# Antibody mutations against an acyl-CoA dehydrogenase family protein

Our target was an acyl-CoA dehydrogenase family protein from Eubacteriales, possibly just one domain of it.

Target sequence: MQFTEDQQMIQQLARDFAESELAPIAAEIDQEERIPKEIIEKMAEIGFTALNVPEEYGGPGLDTVCKVLVVSELARQCASTAEVIAVHTLVNDIFLKHGTEAQKQKYLTAAVEGKIGAFALTEAGAGSDAAAAKTKAVV

Starting antibody Fv, numbered sequentially along each chain: VH: EVQLVESGGGLVQPGGSLRLSCAASGFYLLLTIIHWVRQAPGKGLEWVAGILAFNSKTYYADSVKGRFTISADTSKNTAYLQMNSLRAEDTAVYYCARGLFAAQPFLKYWGQGTLVTVSS VL: DIQMTQSPSSLSASVGDRVTITCRASQFVNIYYLAWYQQKPGKAPKLLIYGDFSLASGVPSRFSGSGSGTDFTLTISSLQPEDFATYYCQQLYSTSPTFGQGTKVEIK

This is the structural model for those sequences.
């Protein structure tokens, strides 16, 4: 399968991030079922919390292939982190397809910052343990 | 650490051209929008241009459309502003800036600026 | 383009004063797309407030934002010596993010 040049660049970005930021701590993340806040912040800054978010809501407007490539590269180093990003992206898709304009403006802009989906469930629900459990149940 | 360093400013005659560079470090340029913001002496901030490096989608202020071209080279982690047909009113300190999150333009990270003077 | 009009253009105040700066947009701006910046002479601007009136990291709690629709306000509850600067609002709602013309806060 041949990917476009843009898709290859996204794949390499995700590979580099996973190798440098996730691989060193992957066992700890998996064992504790918790992603450090600073890793969530880095993923938001790089754009991984906005994979399917259109530009009008602050996302980069990536295609579906780019989303799959990012999740796949994260999973090579840390399955738990990849699962959290995949569920977060699914929640974003639900708002895109079914949300009112007010809901989309509120929740998708927050999702880009890393606050919605699994991360927002942590803030709204009951902390990291409950968010990890809810994340697994949605998948 | 996230850093942005502008270069390429200087004195140029009206009608001339100049190319500014914005060298980025501490982050990957690809999924961010890099912005150019200028400030004429004693004046306020004026947004000039932006580029999303991933797909080279560009945005320009009306005051510079057709004269300025923003570009990015992801292999060098650098953005550029090509300025043509320069006018005296283009005299300003030019900043490059990056948003706090992904493509959002909450401009958290700024360079130190580079001065462009358009004078005969 | 969405025009952002700040008022006042300048003000004089004393340490301890409550300072209010307004920003009016030419059309609707969602509150998640409004930012405020502080700039001191010779320095790059510093992000103060972003998103849903969130304070940027390291910004003191005396700064706050409010407003909706076309009318937005930056408030400094008790002015400090380091707060004498020029303040800018910025809308990020359109593809051409525009700044207000600035409000200079000076020592009285």

Every structure and binding effect you will meet here was computed, not measured.

## Step 1: VH Asn55→Gly / VH Phe101→Gly / VL Tyr33→Arg

We began with three mutations. VH Asn55, in CDR-H2, grazed target Glu55, and VH Phe101, in CDR-H3, rested against target Ala44 and Glu113. VL Tyr33, in CDR-L1, hydrogen-bonded to the target's Gln105 and Glu56 backbone and leaned on Thr109.

Under these mutations, predicted affinity went up sharply, giving us a new baseline. VH Gly55 made a backbone hydrogen bond to target Asp6, while VH Gly101 and VL Arg33 made only light contact. VH Ala103 and Gln104 gained backbone hydrogen bonds with target Gly58. Perhaps shedding bulk let CDR-H3 settle closer, though this step could not apportion credit.

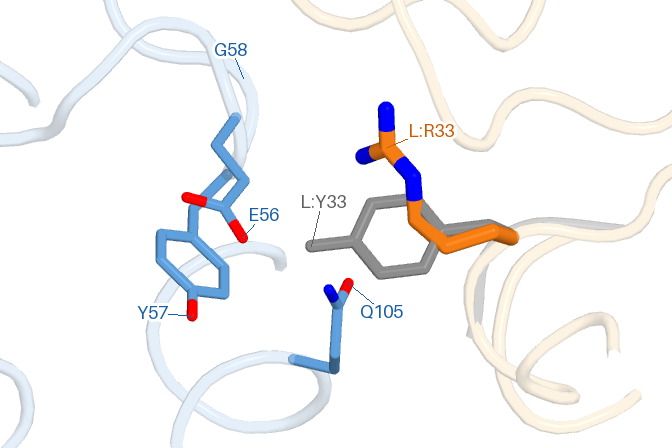
VL Tyr33→Arg, with the old binder laid onto the new pose: old side chain gray, new one orange, and target Glu56, Tyr57, Gly58 and Gln105 blue. Throughout, dashed lines are the polar contacts of just the one model drawn; only those that persist from model to model count as bonds in the text.

## Step 2: VL Arg33→Tyr

Next came a single reversal. VL Arg33 had been brushing target Glu56, Tyr57, Gly58 and Gln105.

Scoring the reversal suggested poorer binding, so arginine stayed. Notice that tyrosine recovered both its hydrogen bonds and still lost. The contacts did not explain this, though a positive charge may suit the neighborhood of acidic Glu56.

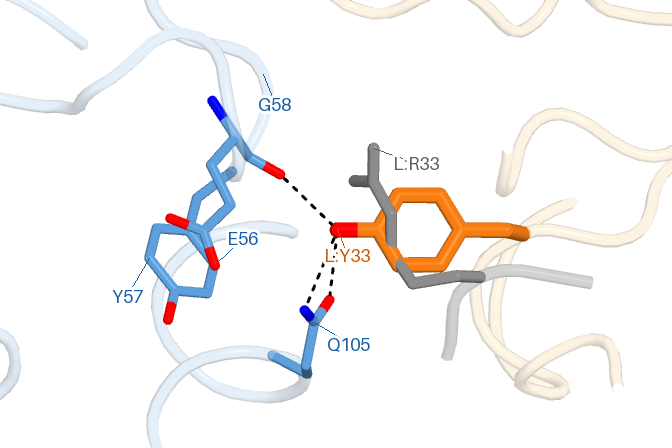
VL Arg33→Tyr beside target Glu56, Tyr57, Gly58 and Gln105.

## Step 3: VH Leu31→Glu / VH Leu52→Phe / VL Tyr50→Phe

VH Leu31, in CDR-H1, nestled among target Ile10, Gly47, Pro60 and Leu62. VH Leu52, in CDR-H2, also touched that proline, and framework residue VL Tyr50 lay against target Glu113.

With these in place, predicted binding fell steeply, and the baseline stood. The variant could not be placed reliably on the target. Burying a carboxylate among nonpolar groups is costly, which made VH Glu31 a suspect, but either phenylalanine could have contributed.

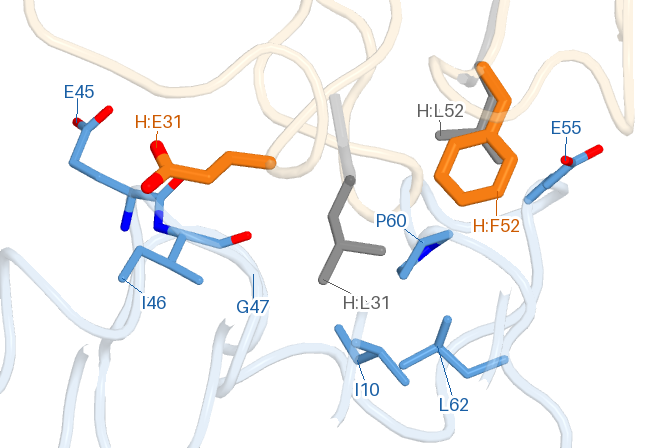
VH Leu31→Glu / VH Leu52→Phe, laid onto the earlier pose near target Ile10, Gly47, Pro60 and Leu62.

## Step 4: VH Phe54→Gln / VH Gln104→Ile / VL Asn30→Ser

VH Phe54, in CDR-H2, covered target Asp6, Leu62 and Cys66. VH Gln104, in CDR-H3, touched target Val112 and hydrogen-bonded to the backbone at Gly58 and Thr109. VL Asn30, in CDR-L1, skimmed target Glu101 and Gln105.

Under this trio, computed affinity dropped a long way, and we kept the baseline. Again, no trustworthy arrangement emerged. Losing an aromatic face and a hydrogen-bonding side chain could both have hurt, as could the serine.

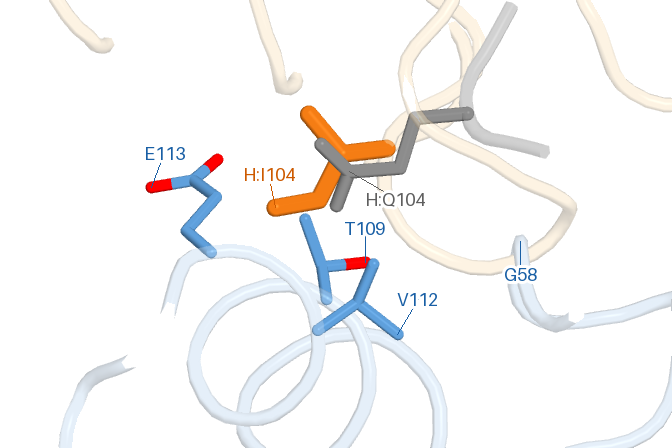
VH Gln104→Ile, laid onto the earlier pose near target Gly58, Thr109, Val112 and Glu113.

## Step 5: VH Leu30→Val / VH Arg98→Thr / VH Gly101→Tyr

In CDR-H1, VH Leu30 sat on the helix carrying target Met9 and Ile10. In CDR-H3, VH Arg98 formed a salt bridge with target Glu45, and VH Gly101 lightly touched target Gly58 and Val112.

Scoring this set suggested much poorer binding, and it was discarded. VH Val30 kept both neighbors and added target Asp6, but VH Thr98 made no lasting contact. VH Tyr101 pressed against target Glu45, Ile46 and Gly47, while VH Leu31 lost target Gly47 and Pro60. The missing salt bridge and the intruding ring were both plausible causes.

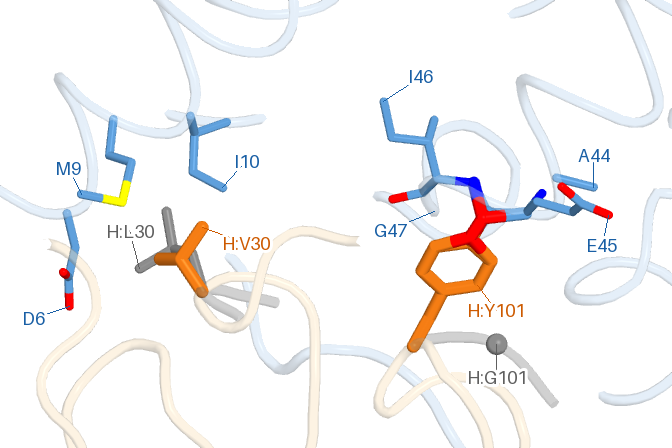
VH Leu30→Val / VH Gly101→Tyr, with the old binder laid onto the new pose, near target Met9, Ile10, Glu45, Ile46 and Gly47.

## Step 6: VH Leu31→Ile / VH Tyr59→Ser / VH Ala102→Gln

Here we returned to VH Leu31, between target Ile10, Gly47, Pro60 and Leu62. VH Tyr59, in CDR-H2, hydrogen-bonded to target Glu55, and VH Ala102, in CDR-H3, lay loosely beside target Ala44, Gly47 and Gly58, among others.

With all three in place, predicted binding fell heavily, leaving the baseline unchanged. The modelled complex was too uncertain to read. Serine might not reach the glutamate, glutamine might crowd alanine's space, and isoleucine changed the shape of a well-surrounded side chain.

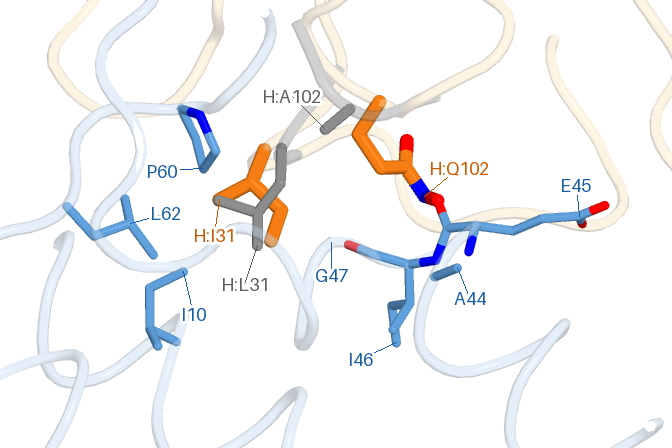
VH Leu31→Ile / VH Ala102→Gln near target Ile10, Ala44, Gly47, Pro60 and Leu62.

## Step 7: VH Leu29→Phe / VH Phe106→Asn / VL Tyr93→Ala

Neither VH Leu29, in CDR-H1, nor VL Tyr93, in CDR-L3, had a steady partner on the target. VH Phe106, in CDR-H3, just reached target Thr109.

Under these mutations, predicted affinity went up, and this became the baseline. VH Asn106 grazed target Glu113, and the other two still made no regular contact. Look instead at their neighbors: VH Tyr28 gained target Phe17, VH Leu30 gained target Leu13, and VL Asn30 settled onto target Gln105. Although VH Gly55 and Gln104 lost hydrogen bonds, the loops may have found a better overall fit.

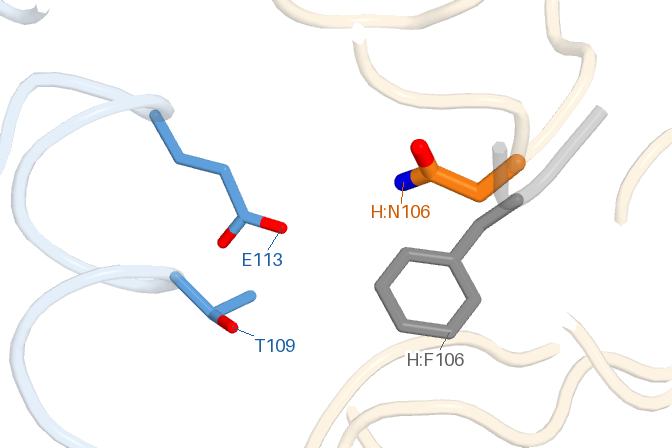
VH Phe106→Asn beside target Thr109 and Glu113.

## Step 8: VH Gln104→Ser

By now, VH Gln104 was simply resting against target Val112.

Scoring the serine suggested better binding, and we carried it forward. VH Ser104 hydrogen-bonded to target Glu113, and VH Asn106 now did too. A short hydroxyl-bearing side chain probably suited that helical glutamate, whose carboxylate can accept several hydrogen bonds. Elsewhere, VH Leu31 traded target Pro60 for Leu13.

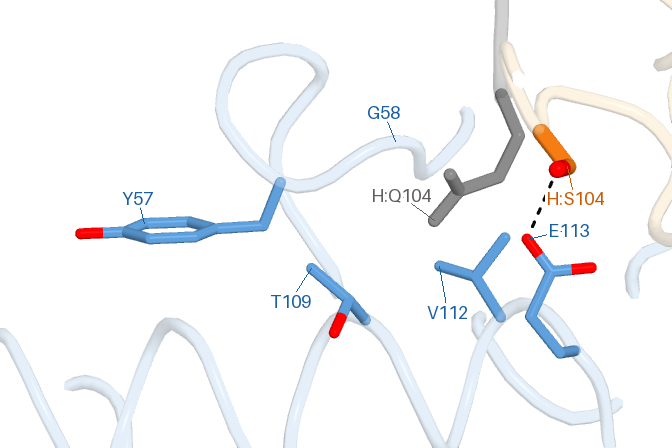
VH Gln104→Ser near target Gly58, Thr109, Val112 and Glu113.

## Step 9: VL Asn30→Ser

This mutation, part of step 4, now came alone. VL Asn30 lay against target Gln105.

With serine in place, computed binding fell markedly, so asparagine remained. Yet VL Ser30 still touched target Gln105, and VL Ile31 joined it. The contacts offered no explanation, though asparagine may have helped shape CDR-L1.

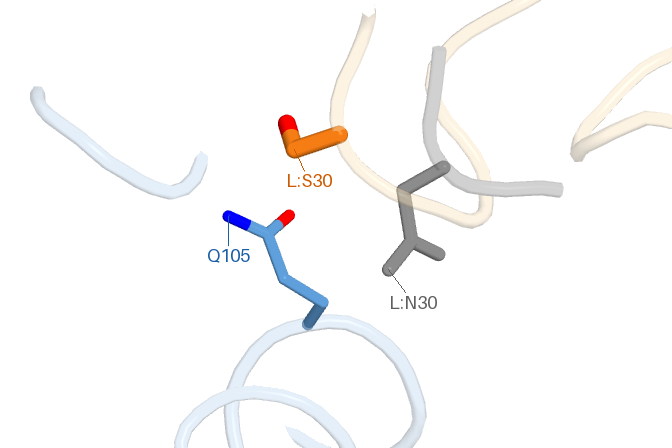
VL Asn30→Ser beside target Gln105.

## Step 10: VH Ser104→Pro

Back in CDR-H3, VH Ser104 held its hydrogen bond to target Glu113.

Under this mutation, predicted affinity went down, and we retained serine. VH Pro104 had no stable target contact, and VH Asn106 also lost its bond to the glutamate. Proline cannot donate a hydrogen bond and constrains the backbone. New contacts with the target's loop at Gly58 and Pro60 apparently did not compensate.

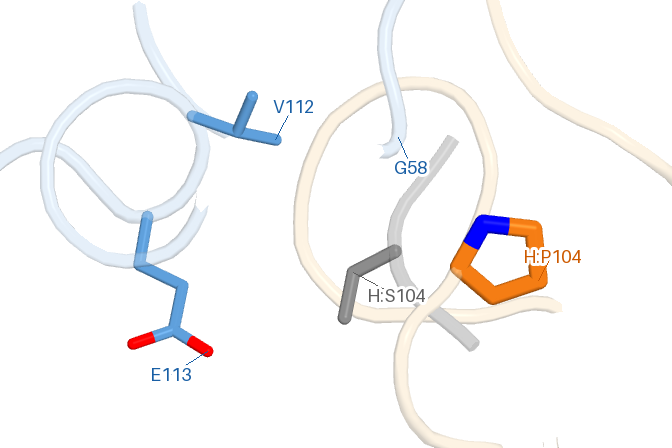
VH Ser104→Pro near target Gly58, Val112 and Glu113.

## Step 11: VH Leu100→Ala

A little earlier in the same loop, VH Leu100 pressed against target Glu113.

Scoring the alanine suggested better binding, and the baseline moved again. VH Ala100 made only glancing contact with target Ala44 and Glu45. Why might less contact help? Removing a greasy side chain from beside a carboxylate may have left more room for water and polar partners.

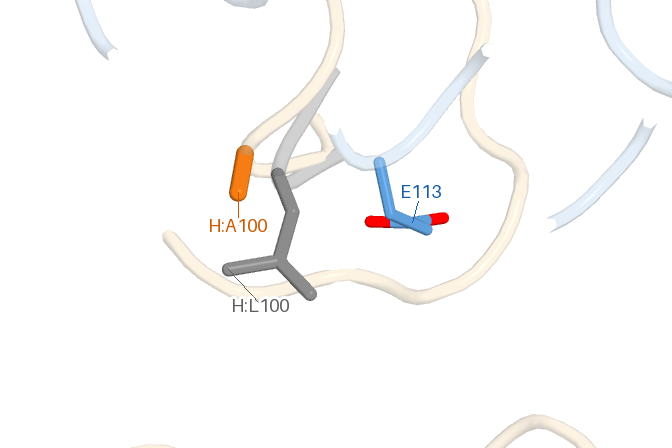
VH Leu100→Ala beside target Glu113.

## Step 12: VH Gly101→Met

Next door, VH Gly101 lightly brushed target Ala44, Glu45, Val112 and Glu113.

With methionine in place, predicted binding fell, and glycine stayed. VH Met101 did lie against target Ala44, Glu45 and Glu113, but hydrogen bonds vanished from VH Tyr28 to target Ser20, and from VH Arg98 and Ala102 to the target's backbone. Bulk here probably obstructed close approach, consistent with the earlier phenylalanine and tyrosine designs.

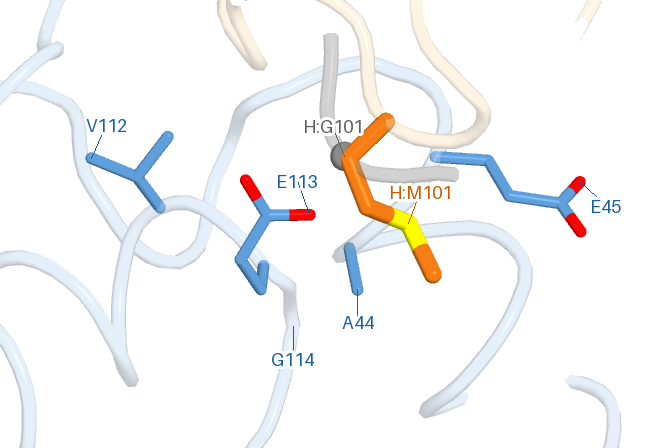
VH Gly101→Met near target Ala44, Glu45, Val112 and Glu113.

## Step 13: VL Tyr32→Ser

Over in CDR-L1, VL Tyr32 lay across target Gln105 and Lys106, on a helix.

Under this mutation, predicted affinity held roughly steady, and the baseline kept its tyrosine. VL Ser32 retained only the glutamine contact, while VL Asp52 formed a salt bridge with target Lys106. That charge pair may have offset the lost ring.

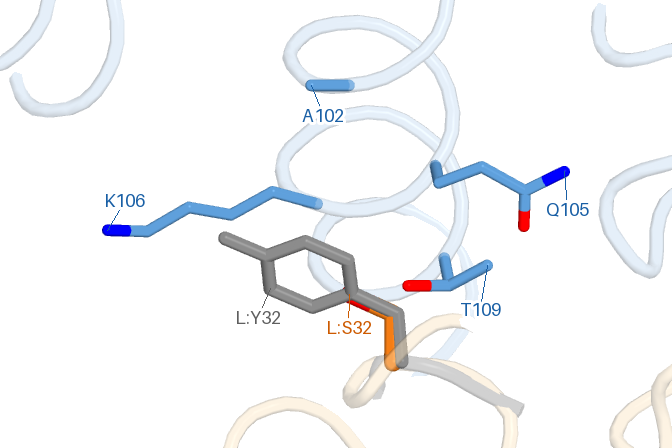
VL Tyr32→Ser near target Ala102, Gln105, Lys106 and Thr109.

## Step 14: VH Leu31→Ile

Now another mutation, this one from step 6, appeared by itself. VH Leu31 bridged target Ile10, Leu13 and Leu62.

Scoring the isoleucine suggested far poorer binding, so leucine stayed. VH Ile31 kept target Ile10 and Leu62 but exchanged Leu13 for Ile46 and Gly47. These side chains are isomers, and isoleucine branches nearer the backbone, so shape probably mattered beyond hydrophobicity alone.

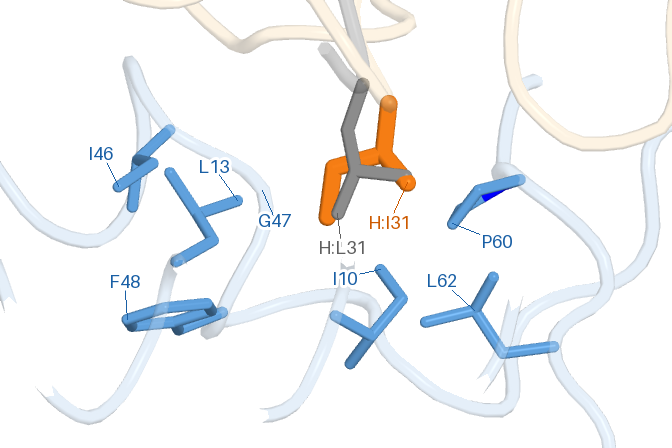
VH Leu31→Ile among target Ile10, Leu13, Ile46, Gly47 and Leu62.

## Step 15: VH Phe54→Pro

The ring of VH Phe54 spanned target Asp6, Ile10 and Leu62.

With proline in place, modelled binding fell sharply, and we kept phenylalanine. VH Pro54 touched only target Asp6 and Met9. VH Leu31 also lost target Leu62, and despite new hydrogen bonds from CDR-H2, others disappeared at VH Tyr28 and Arg98. This patch seemed to need a broad nonpolar face, which neither proline nor the earlier glutamine supplied.

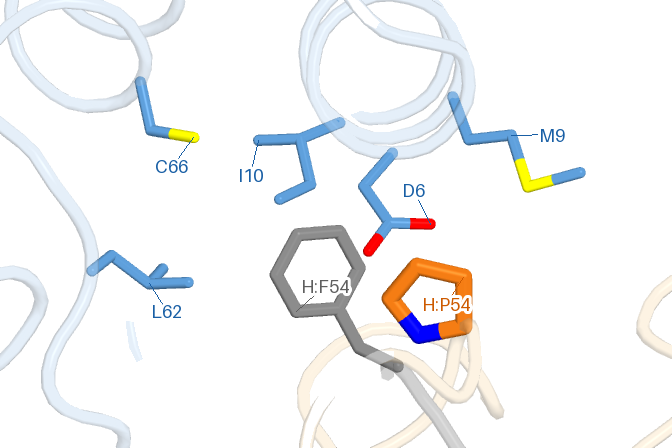
VH Phe54→Pro near target Asp6, Met9, Ile10 and Leu62.

## Step 16: VH Leu31→Phe

We came back to VH Leu31, still seated against target Ile10, Leu13 and Leu62.

Under this mutation, predicted affinity went down steeply, and the baseline held. No dependable binding geometry was found. The ring may have been too large, which, alongside the isoleucine and glutamate variants, pointed to a nonpolar site fitted closely to leucine.

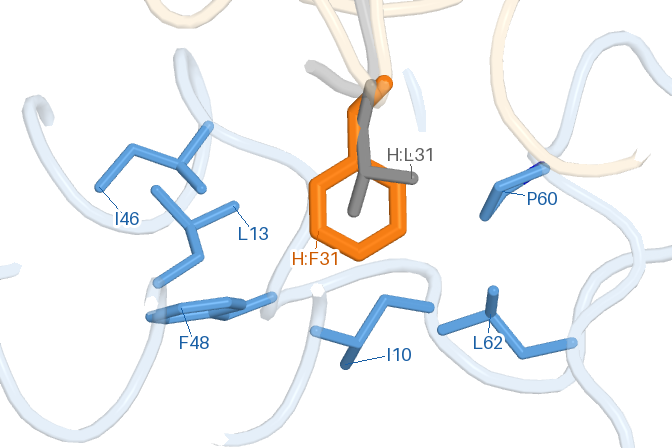
VH Leu31→Phe near target Ile10, Leu13, Ile46, Phe48 and Leu62.

## Step 17: VH Tyr28→Asn

In CDR-H1, VH Tyr28 touched target Leu13, Phe17 and Ile46 and hydrogen-bonded to Ser20.

Scoring the asparagine suggested poorer binding, so tyrosine remained. VH Asn28 kept only target Leu13. It was probably too short and polar to do tyrosine's two jobs, covering a hydrophobic patch and reaching the serine.

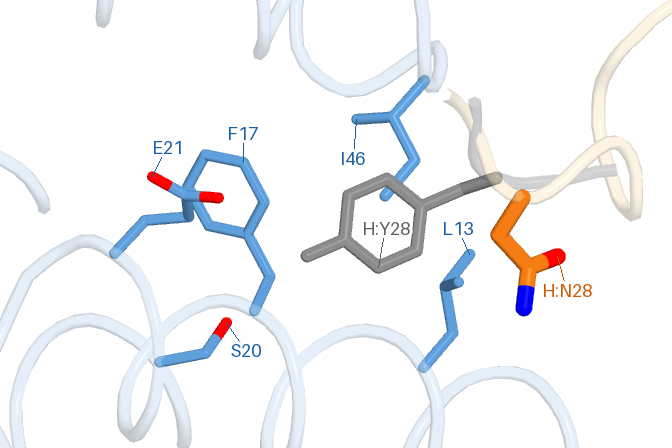
VH Tyr28→Asn near target Leu13, Phe17, Ser20 and Ile46.

## What this target wants

The best design came from step 11, with a confidently modelled interface and predicted binding far better than at the start. It carried VH Leu29→Phe / Asn55→Gly / Leu100→Ala / Phe101→Gly / Gln104→Ser / Phe106→Asn and VL Tyr33→Arg / Tyr93→Ala.

Final sequence: VH: EVQLVESGGGLVQPGGSLRLSCAASGFYFLLTIIHWVRQAPGKGLEWVAGILAFGSKTYYADSVKGRFTISADTSKNTAYLQMNSLRAEDTAVYYCARGAGAASPNLKYWGQGTLVTVSS VL: DIQMTQSPSSLSASVGDRVTITCRASQFVNIYRLAWYQQKPGKAPKLLIYGDFSLASGVPSRFSGSGSGTDFTLTISSLQPEDFATYYCQQLASTSPTFGQGTKVEIK

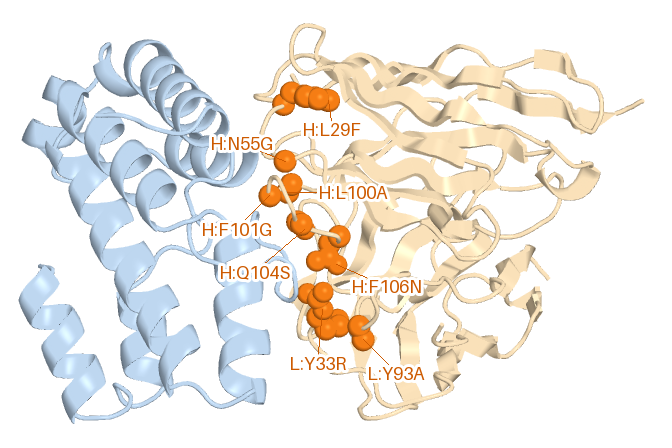
The final complex, with the target pale blue, the binder pale orange and side chains differing from the start as orange spheres.

So what should you take home? Around target Ile10, Leu13, Phe17 and Leu62, the predictions favored well-fitted nonpolar surfaces: tyrosine at VH 28, leucine at VH 31 and phenylalanine at VH 54.

In CDR-H3, they favored small residues, alanine at VH 100 and glycine at VH 101, with hydrogen-bond donors at VH 104 and 106 facing target Glu113. VH Arg98 and Ala102 bonded to the target's backbone at Glu45 and Ala44, and VH Lys57 and Tyr59 engaged target Glu55, although none of these was tested alone. Near target Gln105, the predictions preferred asparagine at VL 30 and arginine at VL 33, while VL 32 tolerated serine.

They argued against bulk at VH 101, proline at VH 54 or 104, and even conservative swaps at VH 31 or VL 30. Against this target, extra contacts alone did not promise better predicted binding.